# An antibody Fv against a short subunit dehydrogenase

The target is a short subunit dehydrogenase from Muricomes intestini, possibly a single domain of it. Its site combines helical faces with a strand and neighbouring loops.

Target: MKTMLIAGAGKGLGLSLAKAFGKEGFQIALIARNEEKLQSMVKELQDQGIEASYYPADLTKKEAVENAVADIKEKYGSIDVLELSPVPTTAPPRHSGECYGGKCYGAL

Starting Fv: VH: EVQLQESGPSLVKPSQTLSLTCSVTGDSITSNYASWIRKFPGNKLEYMGYINYSGFTYYHPSLKSRISITRDTSKNQHYLQLSSVTTEDTATYYCANRHLQYWGEGTLVTVSA VL: DIVLTQSPATLSVTPGDSVSLSCRASQSVGIDIHWYQQKSHESPRLLIKYISKSVSGIPSRFSGSGSGTDFTLSINSVETEDFGMYFCQQSQFSPSTFGGGTKLEIK

A model of the two together, with the target as the first chain:
């Protein structure tokens, strides 16, 4: 069974990608800062029969990301697909997209 | 080898704050969850909360108004504070790491007038 | 909170017997079921993680199985050192919760 990691996951694009890959048989790992939002997303995925887990972490901290990845590999064995948020920019968003806590996220 | 050891008072009066320290050796607390669990008389286990490797905390909802979990990374210690204790807080308190693989020895805390 | 119901509350056996301990969750918890042993005057010891994954240093007579809401810890040929309390735990959703325990005792 393959595993998808979504870093910077939110209820918009991140959750939509998680559902799409989960329907293809992927296990879903979500990394983001807000644990309550992560729990809600995992519950929604589980309600659709998708195996998923969440990992509250500050993505700006390398050690925290490395530890979250180690936890994911411990549980699921491997990470086969990685989706990353875009790097935050000081420029205003050029068009609508998924923004979370004042940051805009997208696919890898 | 990872070792954890709880320390603090064994007797606390009602309405006071219970304060416990967990000293960790053989691993850095910045690379792990720092968890607190308690066991009540009658063998009931309660997961009280954690501070994770990003410094984010989670607290059991029934404790949220009274609990604080903090850490000092320079001392490799983490701390539990539980305010406004009652006799219902009498339990053996354990600290543990990620996945609860390593546990401290536990410390019995009695809340009594 | 997710409730884990362990049964039986007490299981009396003779050394050499094979036994199964039940843990039932109030809702699906994925693979996030873990099993612990606690002997008198000791801290809990992790036996099995993620339903059925082995833990280093744990005898092979301990095994786990299950899915959905129904999970089982099996002990093949109980030894005298195995008597004590057994707890299941779910860690899928916060708060993480433990079952009420099963006491394994000598008949």
């Amino acid at each position: 069974m393959k595993t998808m990691l979504i870093a910077g996951a939110g209820k918009g694009l991140g959750l939509s990608l998680a559902k799409a890959f989960g329907k293809e048989g992927f296990q879903i790992a979500l990394i983001a800062r807000n644990e309550e939002k992560l729990q809600s997303m995992v519950k929604e995925l589980q309600d659709q029969g998708i195996e998923a887990s969440y990992y509250p972490a500050d993505l700006t901290k390398k050690e925290a990301v490395e530890n979250a990845v180690a936890d994911i590999k411990e549980k699921y064995g491997s990470i086969d697909v990685l989706e990353l948020s875009p790097v935050p920019t000081t420029a205003p968003p050029r068009h609508s997209g998924e923004c979370y806590g004042g940051k805009c996220y997208g696919a890898l | 080898e990872v070792q954890l050891q709880e320390s603090g008072p064994s007797l606390v009066k009602p309405s006071q704050t219970l304060s416990l320290t967990c000293s960790v050796t053989g691993d850095s607390i910045t690379s792990n969850y720092a968890s607190w669990i308690r066991k009540f008389p009658g063998n009931k286990l309660e997961y009280m909360g954690y501070i994770n490797y990003s410094g984010f905390t989670y607290y059991h909802p029934s404790l949220k108004s009274r609990i604080s979990i903090t850490r000092d990374t320079s001392k490799n210690q983490h701390y539990l504070q539980l305010s406004s204790v009652t006799t219902e807080d009498t339990a053996t308190y354990y600290c543990a790491n990620r996945h609860l693989q390593y546990w401290g020895e536990g410390t019995l805390v009695t809340v009594s007038a | 909170d997710i409730v884990l119901t362990q049964s039986p509350a007490t299981l009396s056996v003779t050394p050499g017997d094979s036994v199964s301990l039940s843990c039932r969750a109030s809702q699906s918890v994925g693979i996030d079921i873990h099993w612990y042993q606690q002997k008198s005057h000791e801290s809990p010891r992790l036996l099995i993680k993620y339903i059925s994954k082995s833990v280093s240093g744990i005898p092979s007579r301990f095994s786990g199985s299950g899915s959905g809401t129904d999970f089982t810890l099996s002990i093949n040929s109980v030894e005298t050192e195995d008597f004590g309390m057994y707890f299941c735990q779910q860690s899928q959703f916060s708060p993480s919760t433990f079952g009420g325990g099963t006491k394994l005792e000598i008949k």

All structures and binding effects here are computed predictions, not measurements. Numbering is sequential along each chain; antibody residues carry VH or VL, and unlabelled residues are the target's. Each mutant is built on, and compared with, the current lead.

## CDR-L3 and CDR-H2

VH S31P with VL S94M gives a large predicted gain and becomes the current lead. VL Ser94 hydrogen-bonds to Glu35 and Tyr54, whereas the methionine bonds to Gln39 through its backbone. VH residue 31 goes from grazing Glu63 and Asn67 to no steady contact. These contacts hardly explain the gain.

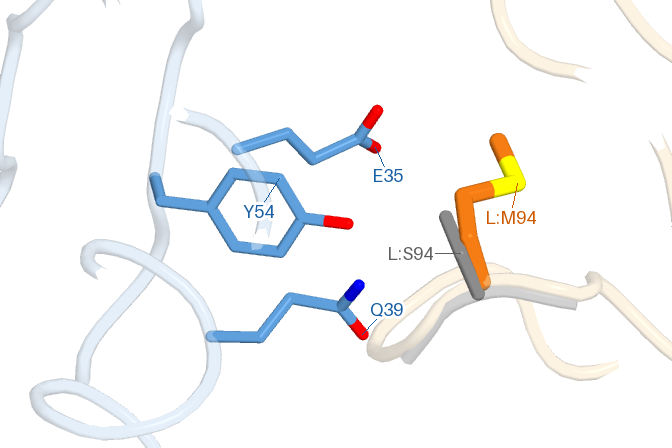
VL S94M near Glu35, Gln39 and Tyr54, with the old side chain gray, the new one orange and target residues blue. These views use one predicted model apiece and draw its polar contacts as dashes; the text follows the consensus of the predictions, so the two can differ.

VH F56L, T57I and H99N with VL K53R are expected to help, and all are carried forward. VH Leu56 keeps the phenylalanine's packing on Arg33, Pro56 and Ala57, though not Asp58. VL Arg53 trades a Glu74 salt bridge for an added bond to the Lys75 backbone. VH Asn99 drops the histidine's Asp71 bond, apparently dispensable, and VH residue 57 makes no steady contact.

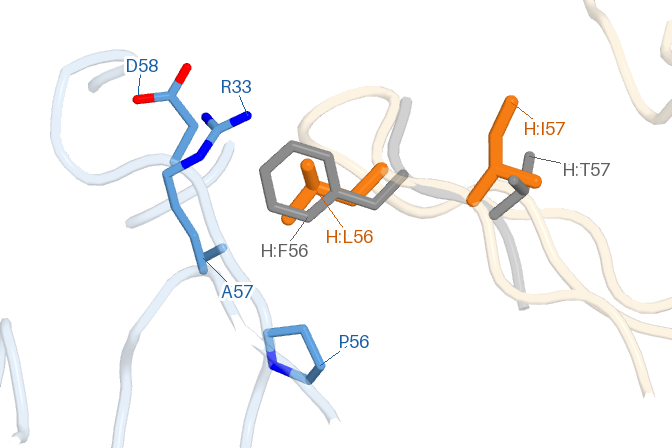
VH F56L and T57I with Arg33, Pro56, Ala57 and Asp58.

VH N52E and Y53W with VL R53M and F93Y are predicted to be harmful. Hydrogen bonds disappear from VH Asn52 to the Pro56 backbone, VH Tyr53 to Asp71, and VL Arg53 to the Glu74 and Lys75 backbone. VL Tyr93 also covers less helix than phenylalanine. Lost polar anchoring is a plausible cause.

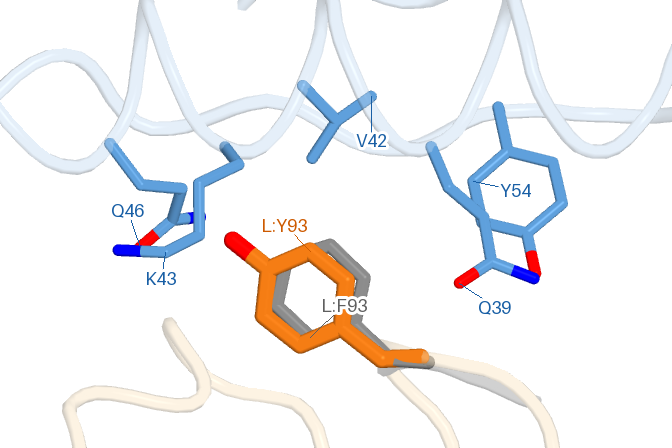
VL F93Y beside Gln39, Val42, Lys43, Gln46 and Tyr54.

Combining VH Y53H and Y58Q with VL I31L and D32N brings a large predicted loss. VH His53 bonds to Asn67 instead of Asp71, and neutral VL Asn32 reduces the Lys75 salt bridge to a hydrogen bond. Extra packing by VH Gln58 on Glu35 and VL Leu31 on Tyr76 apparently cannot compensate.

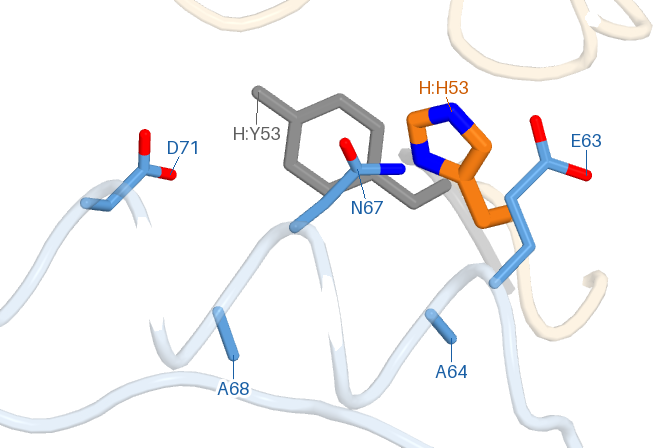
VH Y53H with Glu63, Ala64, Asn67, Ala68 and Asp71.

VH Y58V and R98K with VL R53K and F93P are expected to hurt badly. VH Lys98 preserves the Asp71 salt bridge, but proline abandons VL Phe93's packing on Val42, Lys43 and Gln46. VH Tyr50 and Tyr53 also lose their bonds to Glu35 and Asp71, suggesting a disturbance across the interface.

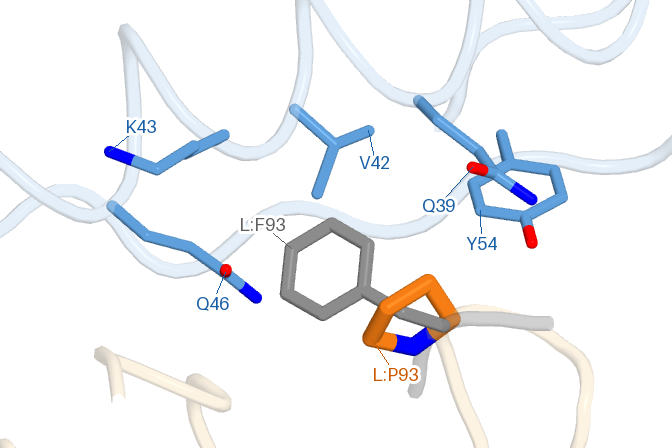
VL F93P near Gln39, Val42, Lys43, Gln46 and Tyr54.

## The helix carrying Asp71 and Lys75

VH Y53F and S54G with VL D32L and F93Y produce a large predicted loss. The Fv cannot be placed reliably, so its new contacts are unknown. The substitutions remove the hydroxyls that bond to Asp71 and the Asp58 backbone, and the carboxylate paired with Lys75.

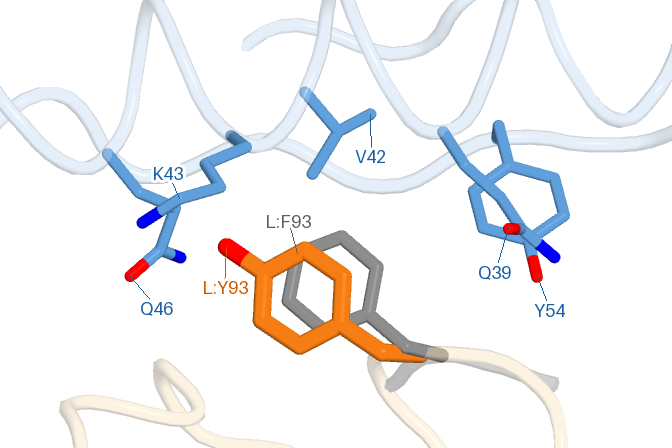
VL F93Y with Gln39, Val42, Lys43, Gln46 and Tyr54.

The mutant carrying VH I29V, Y53E and R98I with VL Y50M is predicted to be very harmful. No dependable binding mode emerges. Asp71 loses its arginine partner and would face a glutamate, probably a repulsive arrangement, while methionine cannot reproduce VL Tyr50's hydroxyl bond to Glu74.

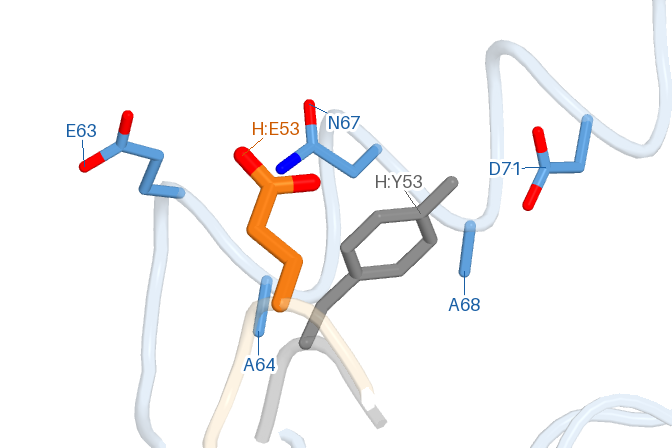
VH Y53E, overlaid on the earlier pose, with Glu63, Ala64, Asn67, Ala68 and Asp71.

VH Y50R and Y53L with VL R53K and F93W give a predicted loss. VH Arg50 turns a hydrogen bond with Glu35 into a salt bridge, and VL Trp93 retains most of the phenylalanine's packing. VH Leu53, however, no longer reaches Asp71, and VL Tyr50 releases Glu74, which may outweigh the new charge pair.

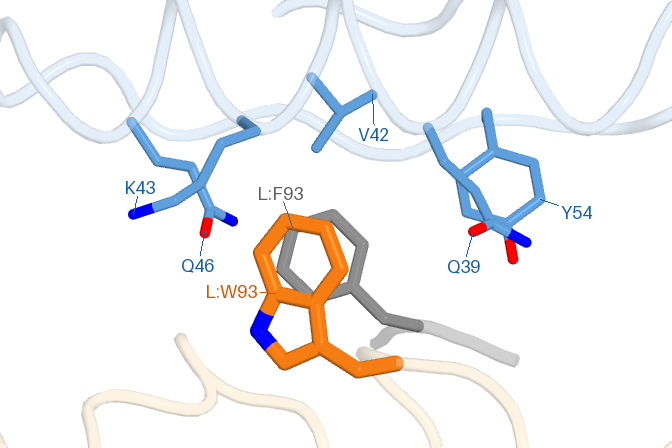
VL F93W beside Gln39, Val42, Lys43, Gln46 and Tyr54.

VH Y53F and L56W with VL Y50I and F93R are expected to hurt considerably. The Fv shifts: VH Phe53 loses steady contact, VH Trp56 moves to Glu35, and CDR-H2 gives up its bonds to the Pro56 and Asp58 backbone. VL Ile50 lacks the Glu74 bond. VL Arg93 pairs with Asp47 but sits near the like-charged Lys43.

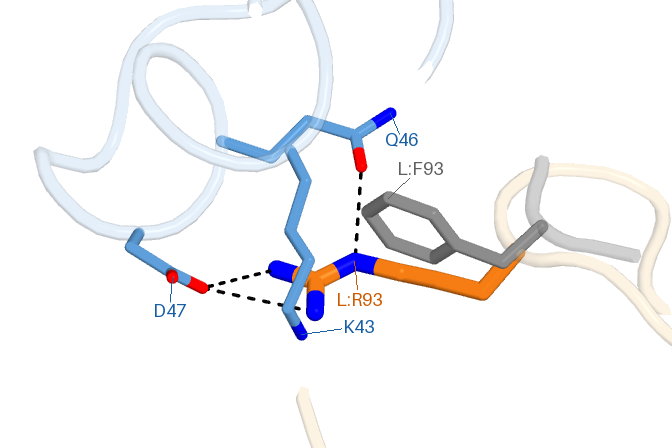
VL F93R with Lys43, Gln46 and Asp47, the old binder overlaid on the new pose.

## The rim and CDR-L3

For VH L56V and Y58R with VL I31L and R53S, the predicted loss is large. The complex is too uncertain to interpret. The shorter valine and serine may fall short of the Pro56 patch and the Glu74–Lys75 backbone, respectively.

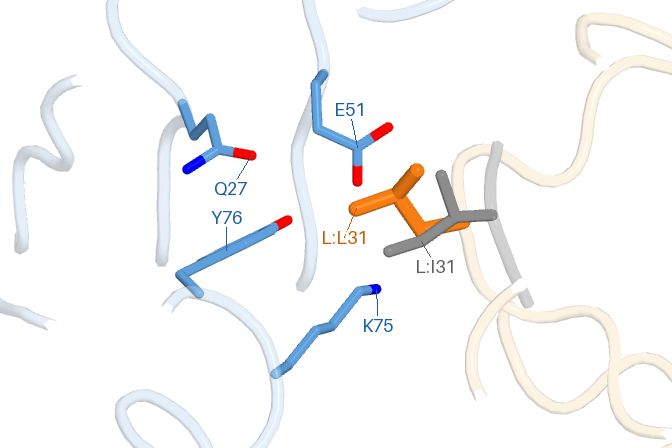
VL I31L near the target's Gln27, Glu51, Lys75 and Tyr76.

VL Q27E with Q92M is predicted to be harmless but no improvement, so the current lead stays. VL Glu27 turns a glancing contact with Lys43 into a salt bridge, while VL Met92 keeps its packing on Gln46 but loses the Ala52 backbone bond. The effects may cancel, or both may be small.

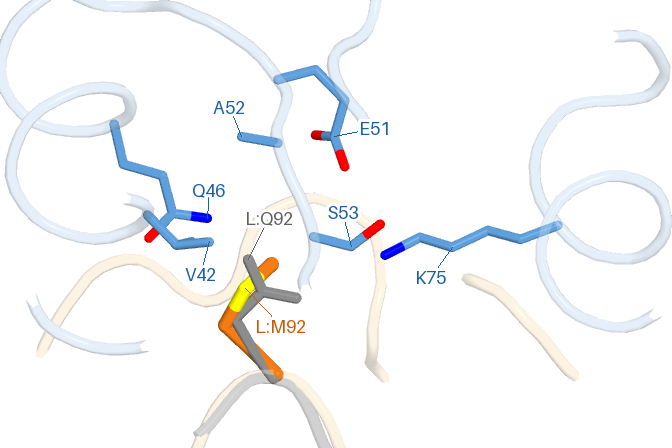
VL Q92M with Val42, Gln46, Glu51, Ala52, Ser53 and Lys75.

VH R98K with VL Q92V, F93Q and M94I is predicted to be strongly harmful. The Asp71 salt bridge survives and VL Ile94 packs on Glu35 and Gln39, but VL Gln93 retains only Gln39 and VL Val92 loses the Ala52 bond. CDR-L3's thinner packing is a likely contributor.

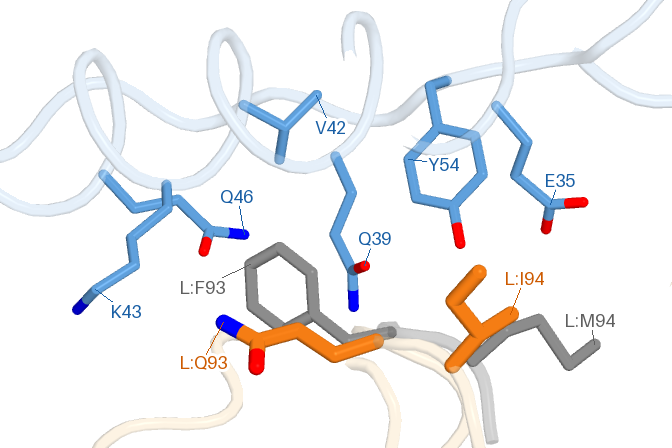
VL F93Q and M94I with Glu35, Gln39, Val42, Lys43, Gln46 and Tyr54.

## CDR-L1 and the charge pairs

VH I29R and A34I with VL I31T and S91G are predicted to be helpful, and this becomes the current lead. Only VL Thr31 touches the target, brushing Glu51 and Lys75 where isoleucine packed. The benefit may be indirect: VL Asp32 no longer crowds the like-charged Glu51, VH Arg98 packs on Tyr55, and VL Arg53 and Gln92 gain contacts with Lys75.

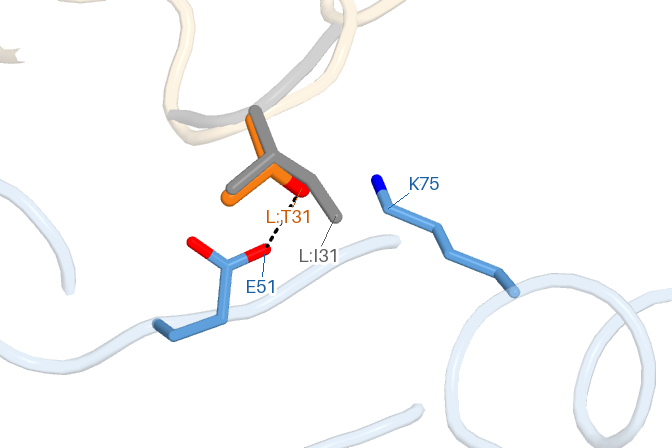
VL I31T beside Glu51 and Lys75.

A mutant with VH S54K and VL G30I, D32S and F93I is expected to hurt severely. Its placement is unresolved. It removes the charge paired with Lys75 and the ring on Val42, and may put a lysine unfavourably near Lys61.

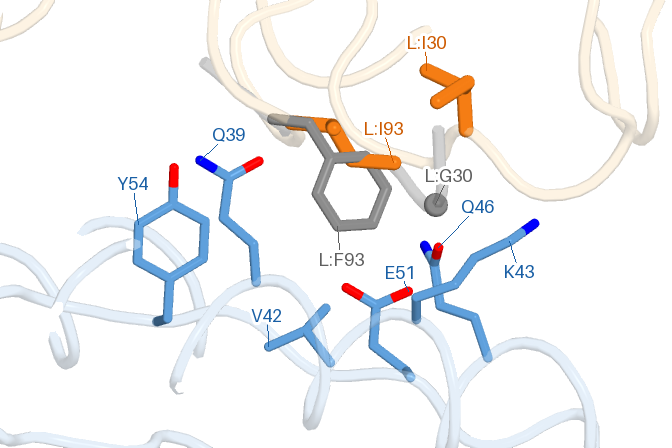
VL F93I and G30I, overlaid on the earlier pose, with Gln39, Val42, Lys43, Gln46, Glu51 and Tyr54.

VH Y58V and R98Q with VL D32Q and Y50K give a large predicted loss. No reliable docking emerges. The glutamines cannot form the salt bridges to Asp71 and Lys75, and a lysine replacing VL Tyr50 could repel Lys75.

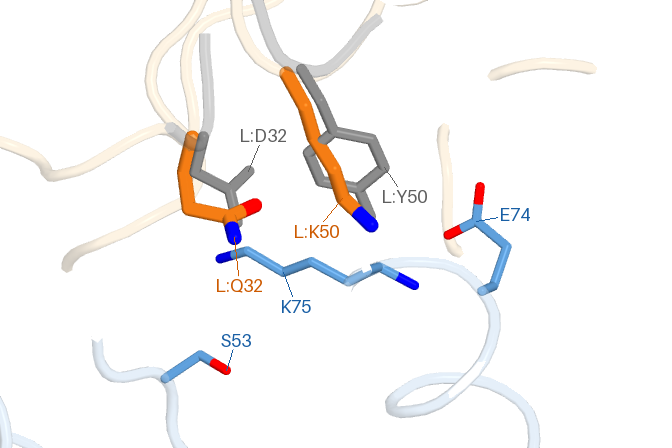
VL Y50K and D32Q, overlaid on the earlier pose, with Ser53, Glu74 and Lys75.

VH S54A, L56M and R98E with VL Y50A are predicted to be very harmful. With the pose uncertain, explanations are inferences: VH Glu98 would confront Asp71 with a like charge, and the alanines remove hydroxyls serving the Asp58 backbone and Glu74.

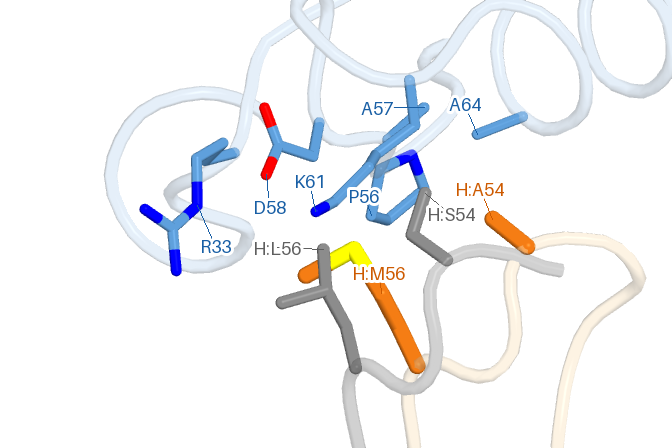
VH L56M and S54A with Arg33, Pro56, Ala57, Asp58, Lys61 and Ala64.

## What the target wants

The best design carries VH I29R, S31P, A34I, F56L, T57I and H99N with VL I31T, K53R, S91G and S94M. Its interface is confidently modelled, and its predicted gain over the start is large.

Final Fv: VH: EVQLQESGPSLVKPSQTLSLTCSVTGDSRTPNYISWIRKFPGNKLEYMGYINYSGLIYYHPSLKSRISITRDTSKNQHYLQLSSVTTEDTATYYCANRNLQYWGEGTLVTVSA VL: DIVLTQSPATLSVTPGDSVSLSCRASQSVGTDIHWYQQKSHESPRLLIKYISRSVSGIPSRFSGSGSGTDFTLSINSVETEDFGMYFCQQGQFMPSTFGGGTKLEIK

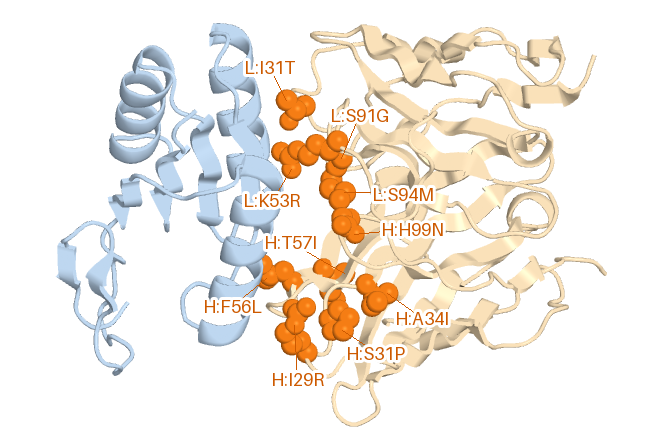
The final complex, target pale blue and binder pale orange, with side chains differing from the start as orange spheres.

Because substitutions always come in groups, individual preferences remain inferences. The predictions favor complementary charges along the Asp71–Lys75 helix: VH Arg98 for Asp71, VL Lys49 for Glu74 and VL Asp32 for Lys75, with VL Arg53 bonding to the backbone. They favor tyrosines that both pack and hydrogen-bond, with VH Tyr53 at Asp71, VH Tyr50 at Glu35 and VL Tyr50 at Glu74.

Along the Pro56–Asp58 stretch, they favor small polar VH Asn52 and Ser54 for backbone bonds, beside hydrophobic VH Leu56. In CDR-L3, they favor VL Phe93 against Val42 and Lys43, with VL Met94 on Glu35.

The predictions disfavor acids facing Asp71, neutralizing VL Asp32, and replacing VH Tyr53 or VL Phe93, even with other aromatics. Every mutant replacing VH Arg98 fares poorly, including those with lysine. The gains all leave these anchors intact and alter their surroundings.